Engineer: How does a binder grip a site where phenylalanines lie among many acidic and a few basic side chains? Our target is a DUF3775 domain-containing protein from Alphaproteobacteria, and every swap is in a 90-residue minibinder.

Target: MPTINTDKVCFVVVKARELESEDEGIDADASNATDDGFVSVLTEDAFPTIRDEVSSFIEAMDVDEQIELVALMWVGRGDFAASEWGEALAQARARHEGATSTYLLGVPLLASFLEGGLAEFGESCELYAADRQ

Starting binder: SPYKLTKENDYLSLAFDVKTKEYISLNRPFFVSEKELLEEFGKSEYLKKVKAAILKIKDGESVNFLLSEEIDAVLHYKGNFIYIFVFYRD

Folding the sequences together gives this model.
Amino acid sequence: MPTINTDKVCFVVVKARELESEDEGIDADASNATDDGFVSVLTEDAFPTIRDEVSSFIEAMDVDEQIELVALMWVGRGDFAASEWGEALAQARARHEGATSTYLLGVPLLASFLEGGLAEFGESCELYAADRQ
Amino acid sequence: SPYKLTKENDYLSLAFDVKTKEYISLNRPFFVSEKELLEEFGKSEYLKKVKAAILKIKDGESVNFLLSEEIDAVLHYKGNFIYIFVFYRD
Repeated sequence: MPTINTDKVCFVVVKARELESEDEGIDADASNATDDGFVSVLTEDAFPTIRDEVSSFIEAMDVDEQIELVALMWVGRGDFAASEWGEALAQARARHEGATSTYLLGVPLLASFLEGGLAEFGESCELYAADRQ
Repeated sequence: SPYKLTKENDYLSLAFDVKTKEYISLNRPFFVSEKELLEEFGKSEYLKKVKAAILKIKDGESVNFLLSEEIDAVLHYKGNFIYIFVFYRD
């Protein structure tokens, strides 16, 4: 059973979905407003981005939480069954090196996989999203 | 305010701009005053603890500490910002 606080996982889910939506819709509009986006990049990190927010959150989690987050994603992606949670944790711990945020944020459909992983253990982000309205 | 830290609205996500000394709410990105931030935390001692941590944290560091028995704070210094995440423990 995962021991990570479900709300921490749901924070990542929500931010990853925002990042994915930014890529779909905002890329079209942001391309048209490239001067403003370009100027922001050229004038250093003038404003925090969704990517830096979620990246910083993952990196600030303790090692055991980062390991569980990776294992949850693997369960949701179907690499391990929920009954194989111990094996998923062992593999995530054995391969833990470098930046977990870089690995996870490079995974397509990360938000969907994390939600799928939570669902395999009877958890969801529905309550989390309702509280944020 | 829907952005006050409560058991129902159980986290805050903020950035502190190290150059301008301004806070930015990341729950709904816009600048926030310290007065508004005090209302979001609900207790002045929580803001004081966060400010003390901001003064101590070094570039690239993460710090984790308790605001209370029920509330965690996590800071991460990256680039021009100190990211601040505050969560109820349960």

Analyst: All structures and outcomes here are computed, with nothing measured in a lab. Each variant is built on and compared with the incumbent, the best design so far.

Engineer: Binder Asp10 lies near the like-charged target Asp7, and binder Phe81, on strand 5, rests against target Ala46, Phe47 and Pro48. Does p.Asp10Phe + p.Phe81Pro damage the interface?

Analyst: Yes, predicted binding suffers badly, and no reliable pose emerges. Proline may disrupt the strand, but neither swap is isolated here.

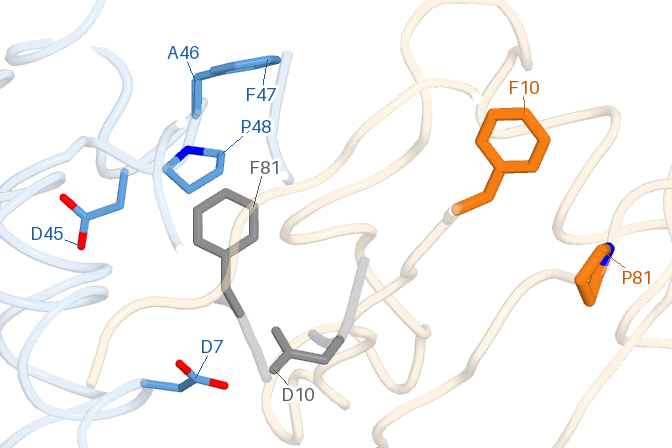
p.Asp10Phe + p.Phe81Pro overlaid on the earlier pose, with old side chains gray, new ones orange, and target Asp7, Ala46, Phe47 and Pro48 blue. Only one of the repeated predictions is pictured each time, with dashes for its possible hydrogen bonds; the discussion ignores those that don't recur across predictions.

Engineer: What does p.Phe81Asp alone, replacing that same ring, do to binding?

Analyst: It weakens predicted binding and leaves the placement uncertain. A carboxylate probably suits that nonpolar target loop poorly.

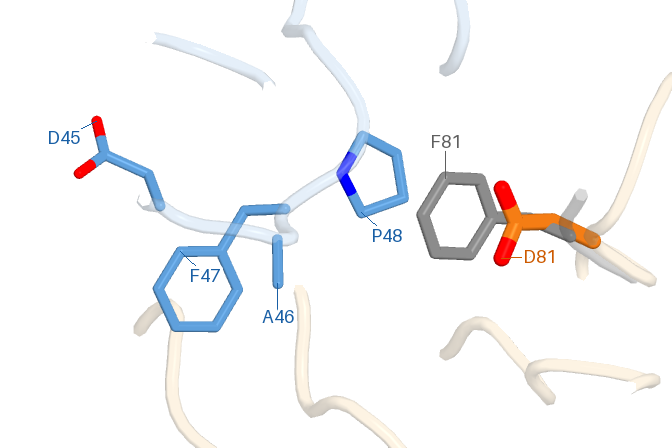
p.Phe81Asp beside target Asp45, Ala46, Phe47 and Pro48.

Engineer: Binder Tyr83, also on strand 5, meets target Pro48, Asp52, Glu53 and Ser56. Is p.Tyr83Thr stronger or weaker than the incumbent?

Analyst: Far weaker in the prediction, with no dependable pose. Threonine is probably too short to span those residues.

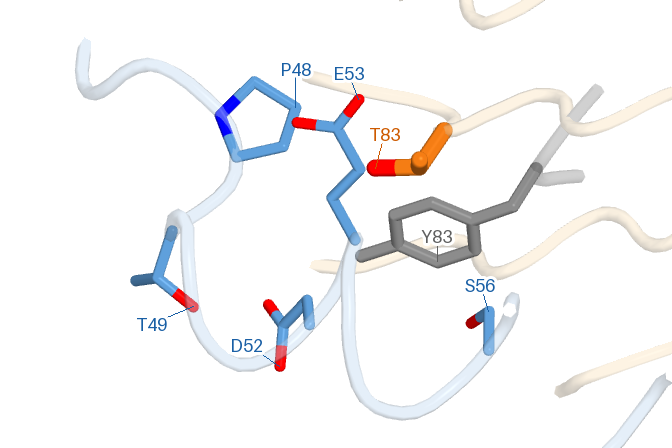
p.Tyr83Thr with target Pro48, Asp52, Glu53 and Ser56.

Engineer: In the binder's loops, Asp10 still sits near target Asp7, while Phe30 has no lasting contact. Does p.Asp10Pro + p.Phe30Arg harm the interface?

Analyst: No, predicted binding benefits greatly, and this becomes the incumbent. Binder Pro10 lies against target Tyr128, binder Arg30 grazes target Phe47, and binder Phe87 gains contact with target Asp7. Relieving repulsion and stiffening the loop could explain it, though neither swap can take sole credit.

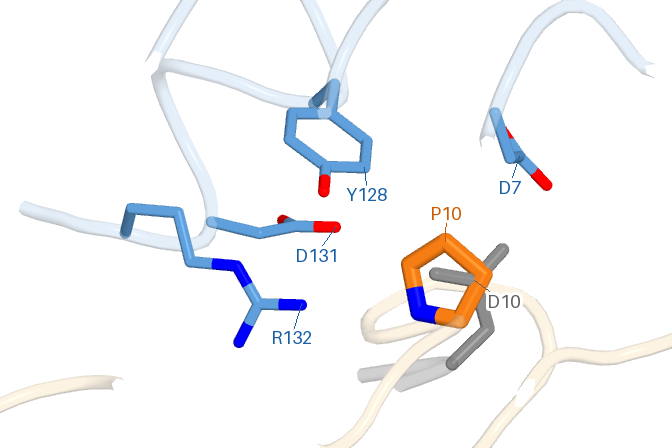
p.Asp10Pro with target Asp7, Tyr128, Asp131 and Arg132.

Engineer: What does p.Tyr83Phe do, keeping the ring that meets target Pro48, Asp52, Glu53 and Ser56?

Analyst: It sharply weakens computed binding, and the binder cannot be placed reliably. Only the hydroxyl is removed, so it presumably matters among these polar neighbours, although the contacts show no hydrogen bond for it.

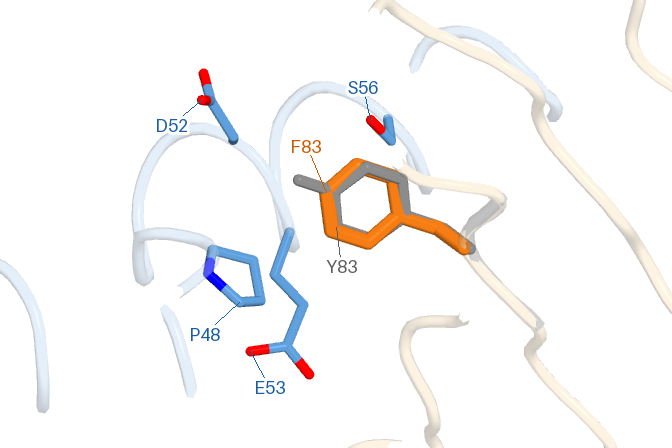
p.Tyr83Phe overlaid on the earlier pose, with target Pro48, Asp52, Glu53 and Ser56.

Engineer: Binder loop residue Asn9 only brushes target Asp131 and Arg132. Is p.Asn9Lys stronger or weaker?

Analyst: Much weaker as modelled, without a trustworthy pose. Lysine might be repelled by target Arg132, but such light contacts hardly explain so large a loss.

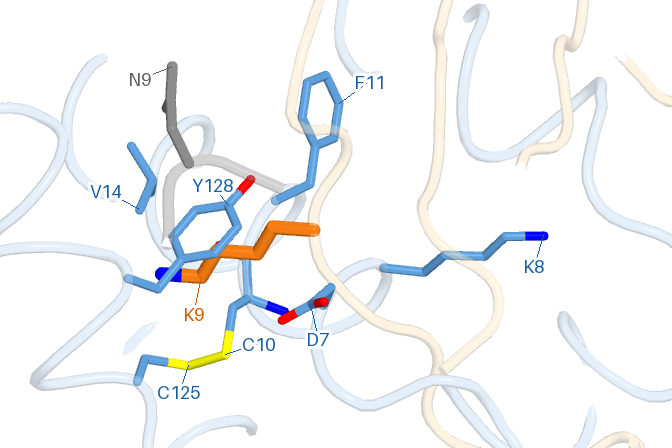
p.Asn9Lys overlaid on the earlier pose, with target Asp7, Lys8, Phe11 and Tyr128.

Engineer: Binder Asp72, on strand 4, makes no consistent contact. Does p.Asp72Glu damage the interface?

Analyst: No, binding is predicted to benefit, and the swap is carried forward. Binder Glu72 forms a salt bridge with target Lys8, probably because the extra methylene gives it the reach. The gain comes despite binder Lys78 losing its salt bridge to target Asp52 and hydrogen bond to target Ser55.

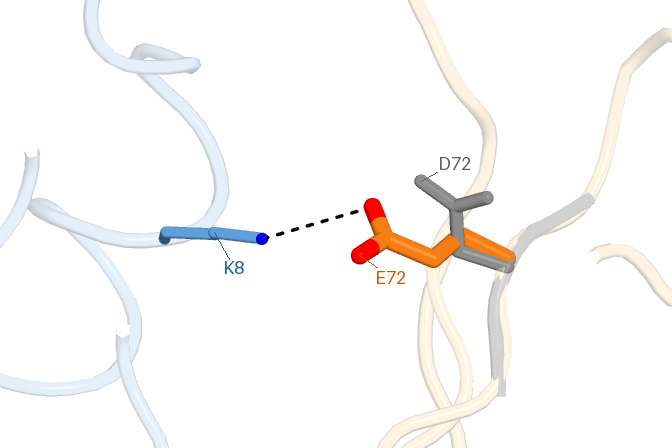
p.Asp72Glu with target Lys8.

Engineer: Binder loop residue Glu8 skims target Asp131. What does p.Glu8Asn do?

Analyst: Nothing notable; predicted binding holds steady and the incumbent stays. Asparagine skims the same residue, suggesting that charge matters little at this edge.

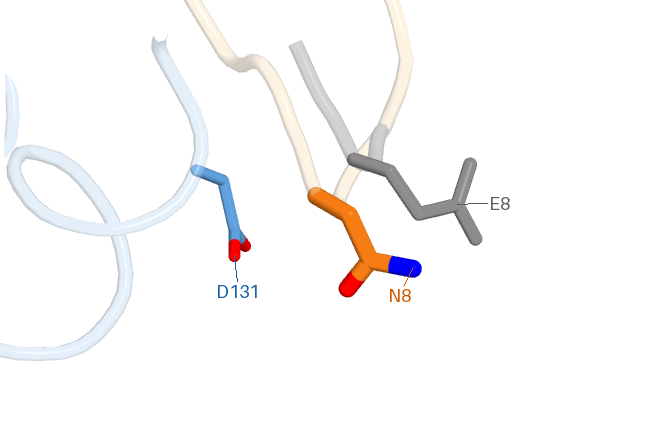
p.Glu8Asn with target Asp131.

Engineer: Binder Ser1 has no stable contact, and binder Asn9 now hydrogen-bonds to target Arg132. Is p.Ser1Gln + p.Asn9Lys stronger or weaker?

Analyst: Far weaker by prediction, with no settled pose. The lysine is the likelier cause, given its earlier result alone.

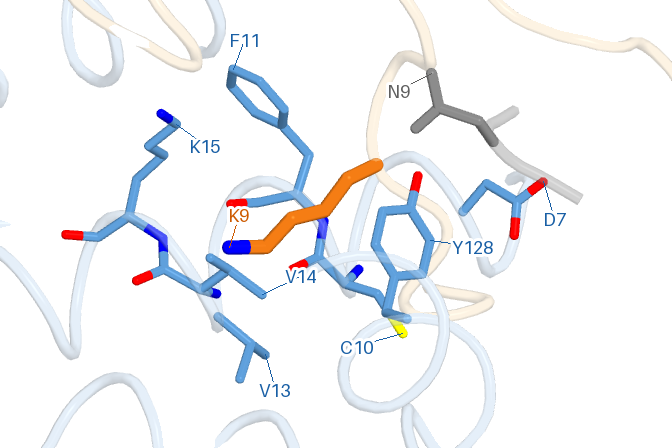
p.Asn9Lys overlaid on the earlier pose, with target Asp7, Phe11, Lys15 and Tyr128.

Engineer: Binder Tyr83 still contacts target Pro48, Asp52, Glu53 and Ser56. With binder Glu72 present, does p.Tyr83Phe hurt the interface?

Analyst: Yes, modelled binding again suffers heavily, and the pose is uncertain. The added salt bridge apparently cannot make up for the hydroxyl.

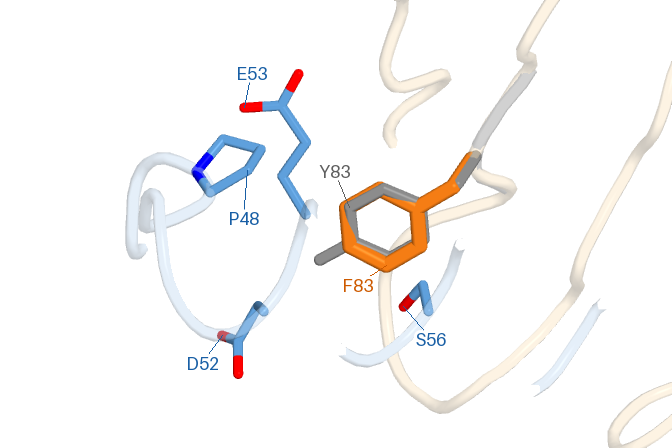
p.Tyr83Phe superimposed on the earlier pose, beside target Pro48, Asp52, Glu53 and Ser56.

Engineer: Binder Ser62, on strand 3, touches target Ala60. What does p.Ser62Tyr do?

Analyst: Expected binding holds steady, so serine stays. Tyrosine keeps that contact. Binder Leu26 gains a backbone hydrogen bond to target Lys15, and binder His76 bonds to the backbone of target Ser56 and meets target Glu59. However, binder Ile24 loses target Pro48 and binder Val74 loses target Ala60, so the changes may cancel.

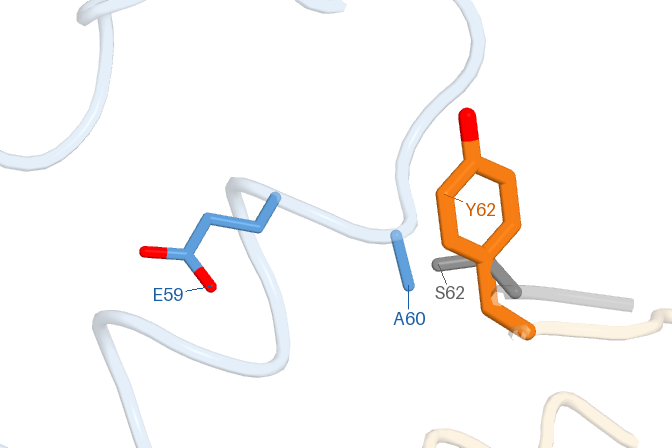
p.Ser62Tyr with target Glu59 and Ala60.

Engineer: Binder Ile24, on strand 2, sits against target Phe47 and Pro48. Is p.Ile24Tyr stronger or weaker?

Analyst: Weaker, as computed. Tyrosine keeps both partners, binder Ala15 meets target Pro48, and binder Lys78 regains its bonds to target Asp52 and Ser55, but binder Pro29 loses target Phe47. The larger ring may crowd this patch, though the contacts leave the cause unclear.

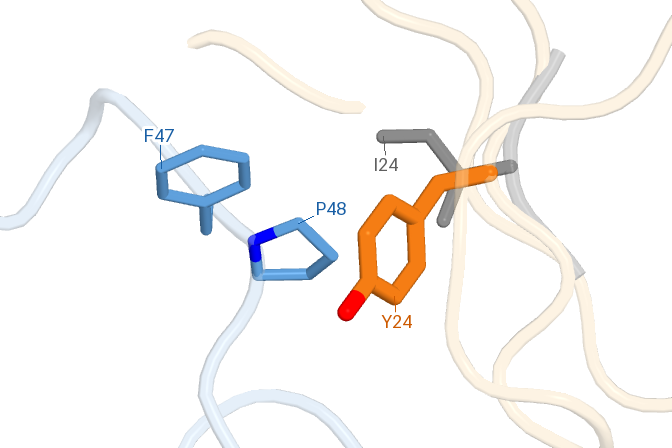
p.Ile24Tyr with target Phe47 and Pro48.

Engineer: Binder Pro29 leans on target Phe47 from a loop. Does p.Pro29Gly damage the interface?

Analyst: No, predicted binding holds, and the incumbent remains. Glycine scarcely reaches that ring, so this contact seems dispensable.

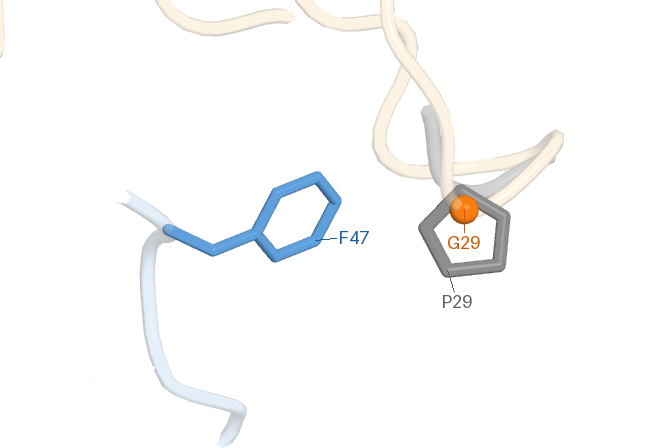
p.Pro29Gly with target Phe47.

Engineer: Nearby, binder Phe31 also rests on target Phe47. What does p.Phe31Trp do?

Analyst: Nothing notable in the prediction, so it is not kept. Tryptophan only grazes target Ala46 and Phe47, and its extra surface seems to go unused.

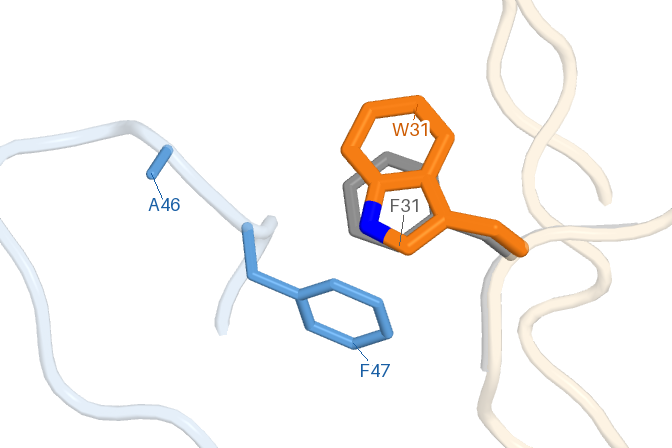
p.Phe31Trp with target Ala46 and Phe47.

Engineer: Binder Tyr83 spans target Pro48, Asp52, Glu53 and Ser56, while binder loop residue Arg89 brushes target Asn5. Is p.Tyr83Arg + p.Arg89Gln stronger or weaker?

Analyst: Far weaker as modelled. Binder Arg83 retains those neighbours and hydrogen-bonds to the backbone of target Thr49, and binder Gln89 still brushes target Asn5. Binder Phe31 loses target Phe47. Earlier variants point to the missing tyrosine, but this pair does not isolate it.

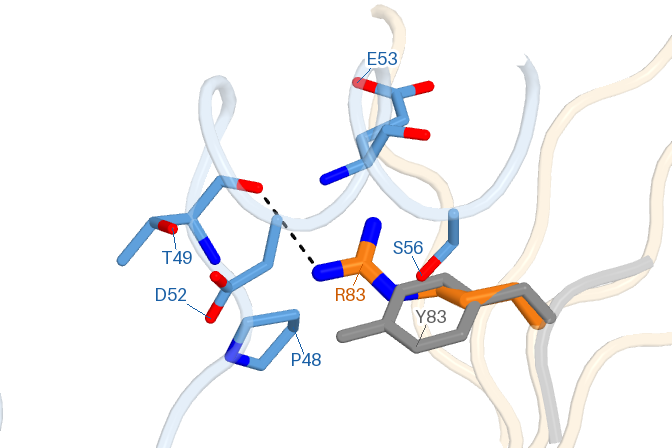
p.Tyr83Arg with target Pro48, Thr49, Asp52, Glu53 and Ser56.

Engineer: Binder Val74, on strand 4, contacts target Ala60. Does p.Val74Met harm the interface?

Analyst: No, predicted binding benefits, making this the incumbent. Methionine reaches target Phe57, Ala60 and Met61, probably filling a nonpolar patch that valine is too short to cover. Binder Ser62 and Asn64 gain hydrogen bonds to the backbones of target Glu59 and Ala60, respectively, and binder Ala15 meets target Pro48. Binder Ser62 and His76 give up their packing against target Ala60.

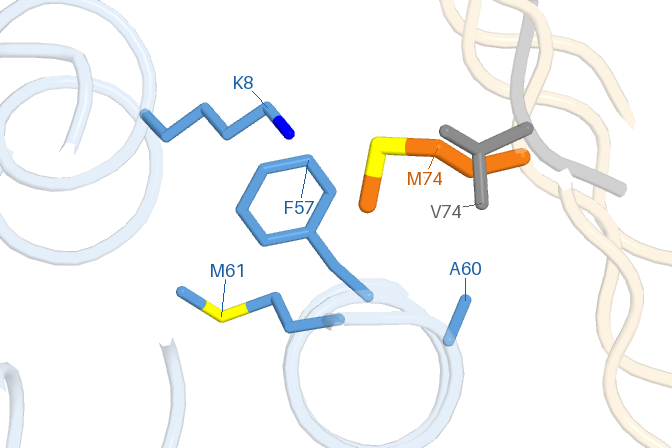
p.Val74Met with target Lys8, Phe57, Ala60 and Met61.

Engineer: Which design ranks best overall?

Analyst: The one carrying p.Asp10Pro + p.Phe30Arg + p.Asp72Glu + p.Val74Met. Its predicted binding is far better than the start's, and its interface is modelled with confidence.

Its sequence: SPYKLTKENPYLSLAFDVKTKEYISLNRPRFVSEKELLEEFGKSEYLKKVKAAILKIKDGESVNFLLSEEIEAMLHYKGNFIYIFVFYRD

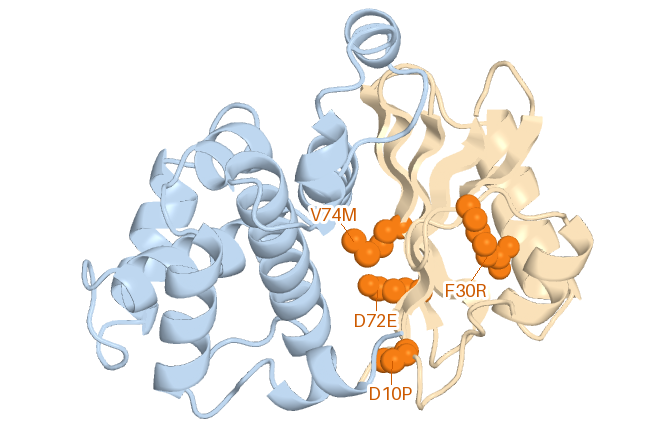
The whole final complex, with the target pale blue, the binder pale orange, and side chains that differ from the start as orange spheres.

Engineer: So what does this target want from a binder?

Analyst: The predictions favor an aromatic row on binder strand 5: Phe81 against target Phe47 and Pro48, and specifically tyrosine at 83 beside target Asp52 and Glu53. Binder Tyr11, Phe85 and Phe87 cover target Phe11, though no variant tests them. Around that core, they favor a long nonpolar side chain at binder position 74, an acid at 72 long enough to reach target Lys8, and Pro10 together with Arg30.

They disfavor lysine in place of binder Asn9, tyrosine in place of Ile24, aspartate and probably proline at 81, and every replacement tried at 83. The swaps tried at binder positions 8, 29, 31 and 62 leave predicted binding about level.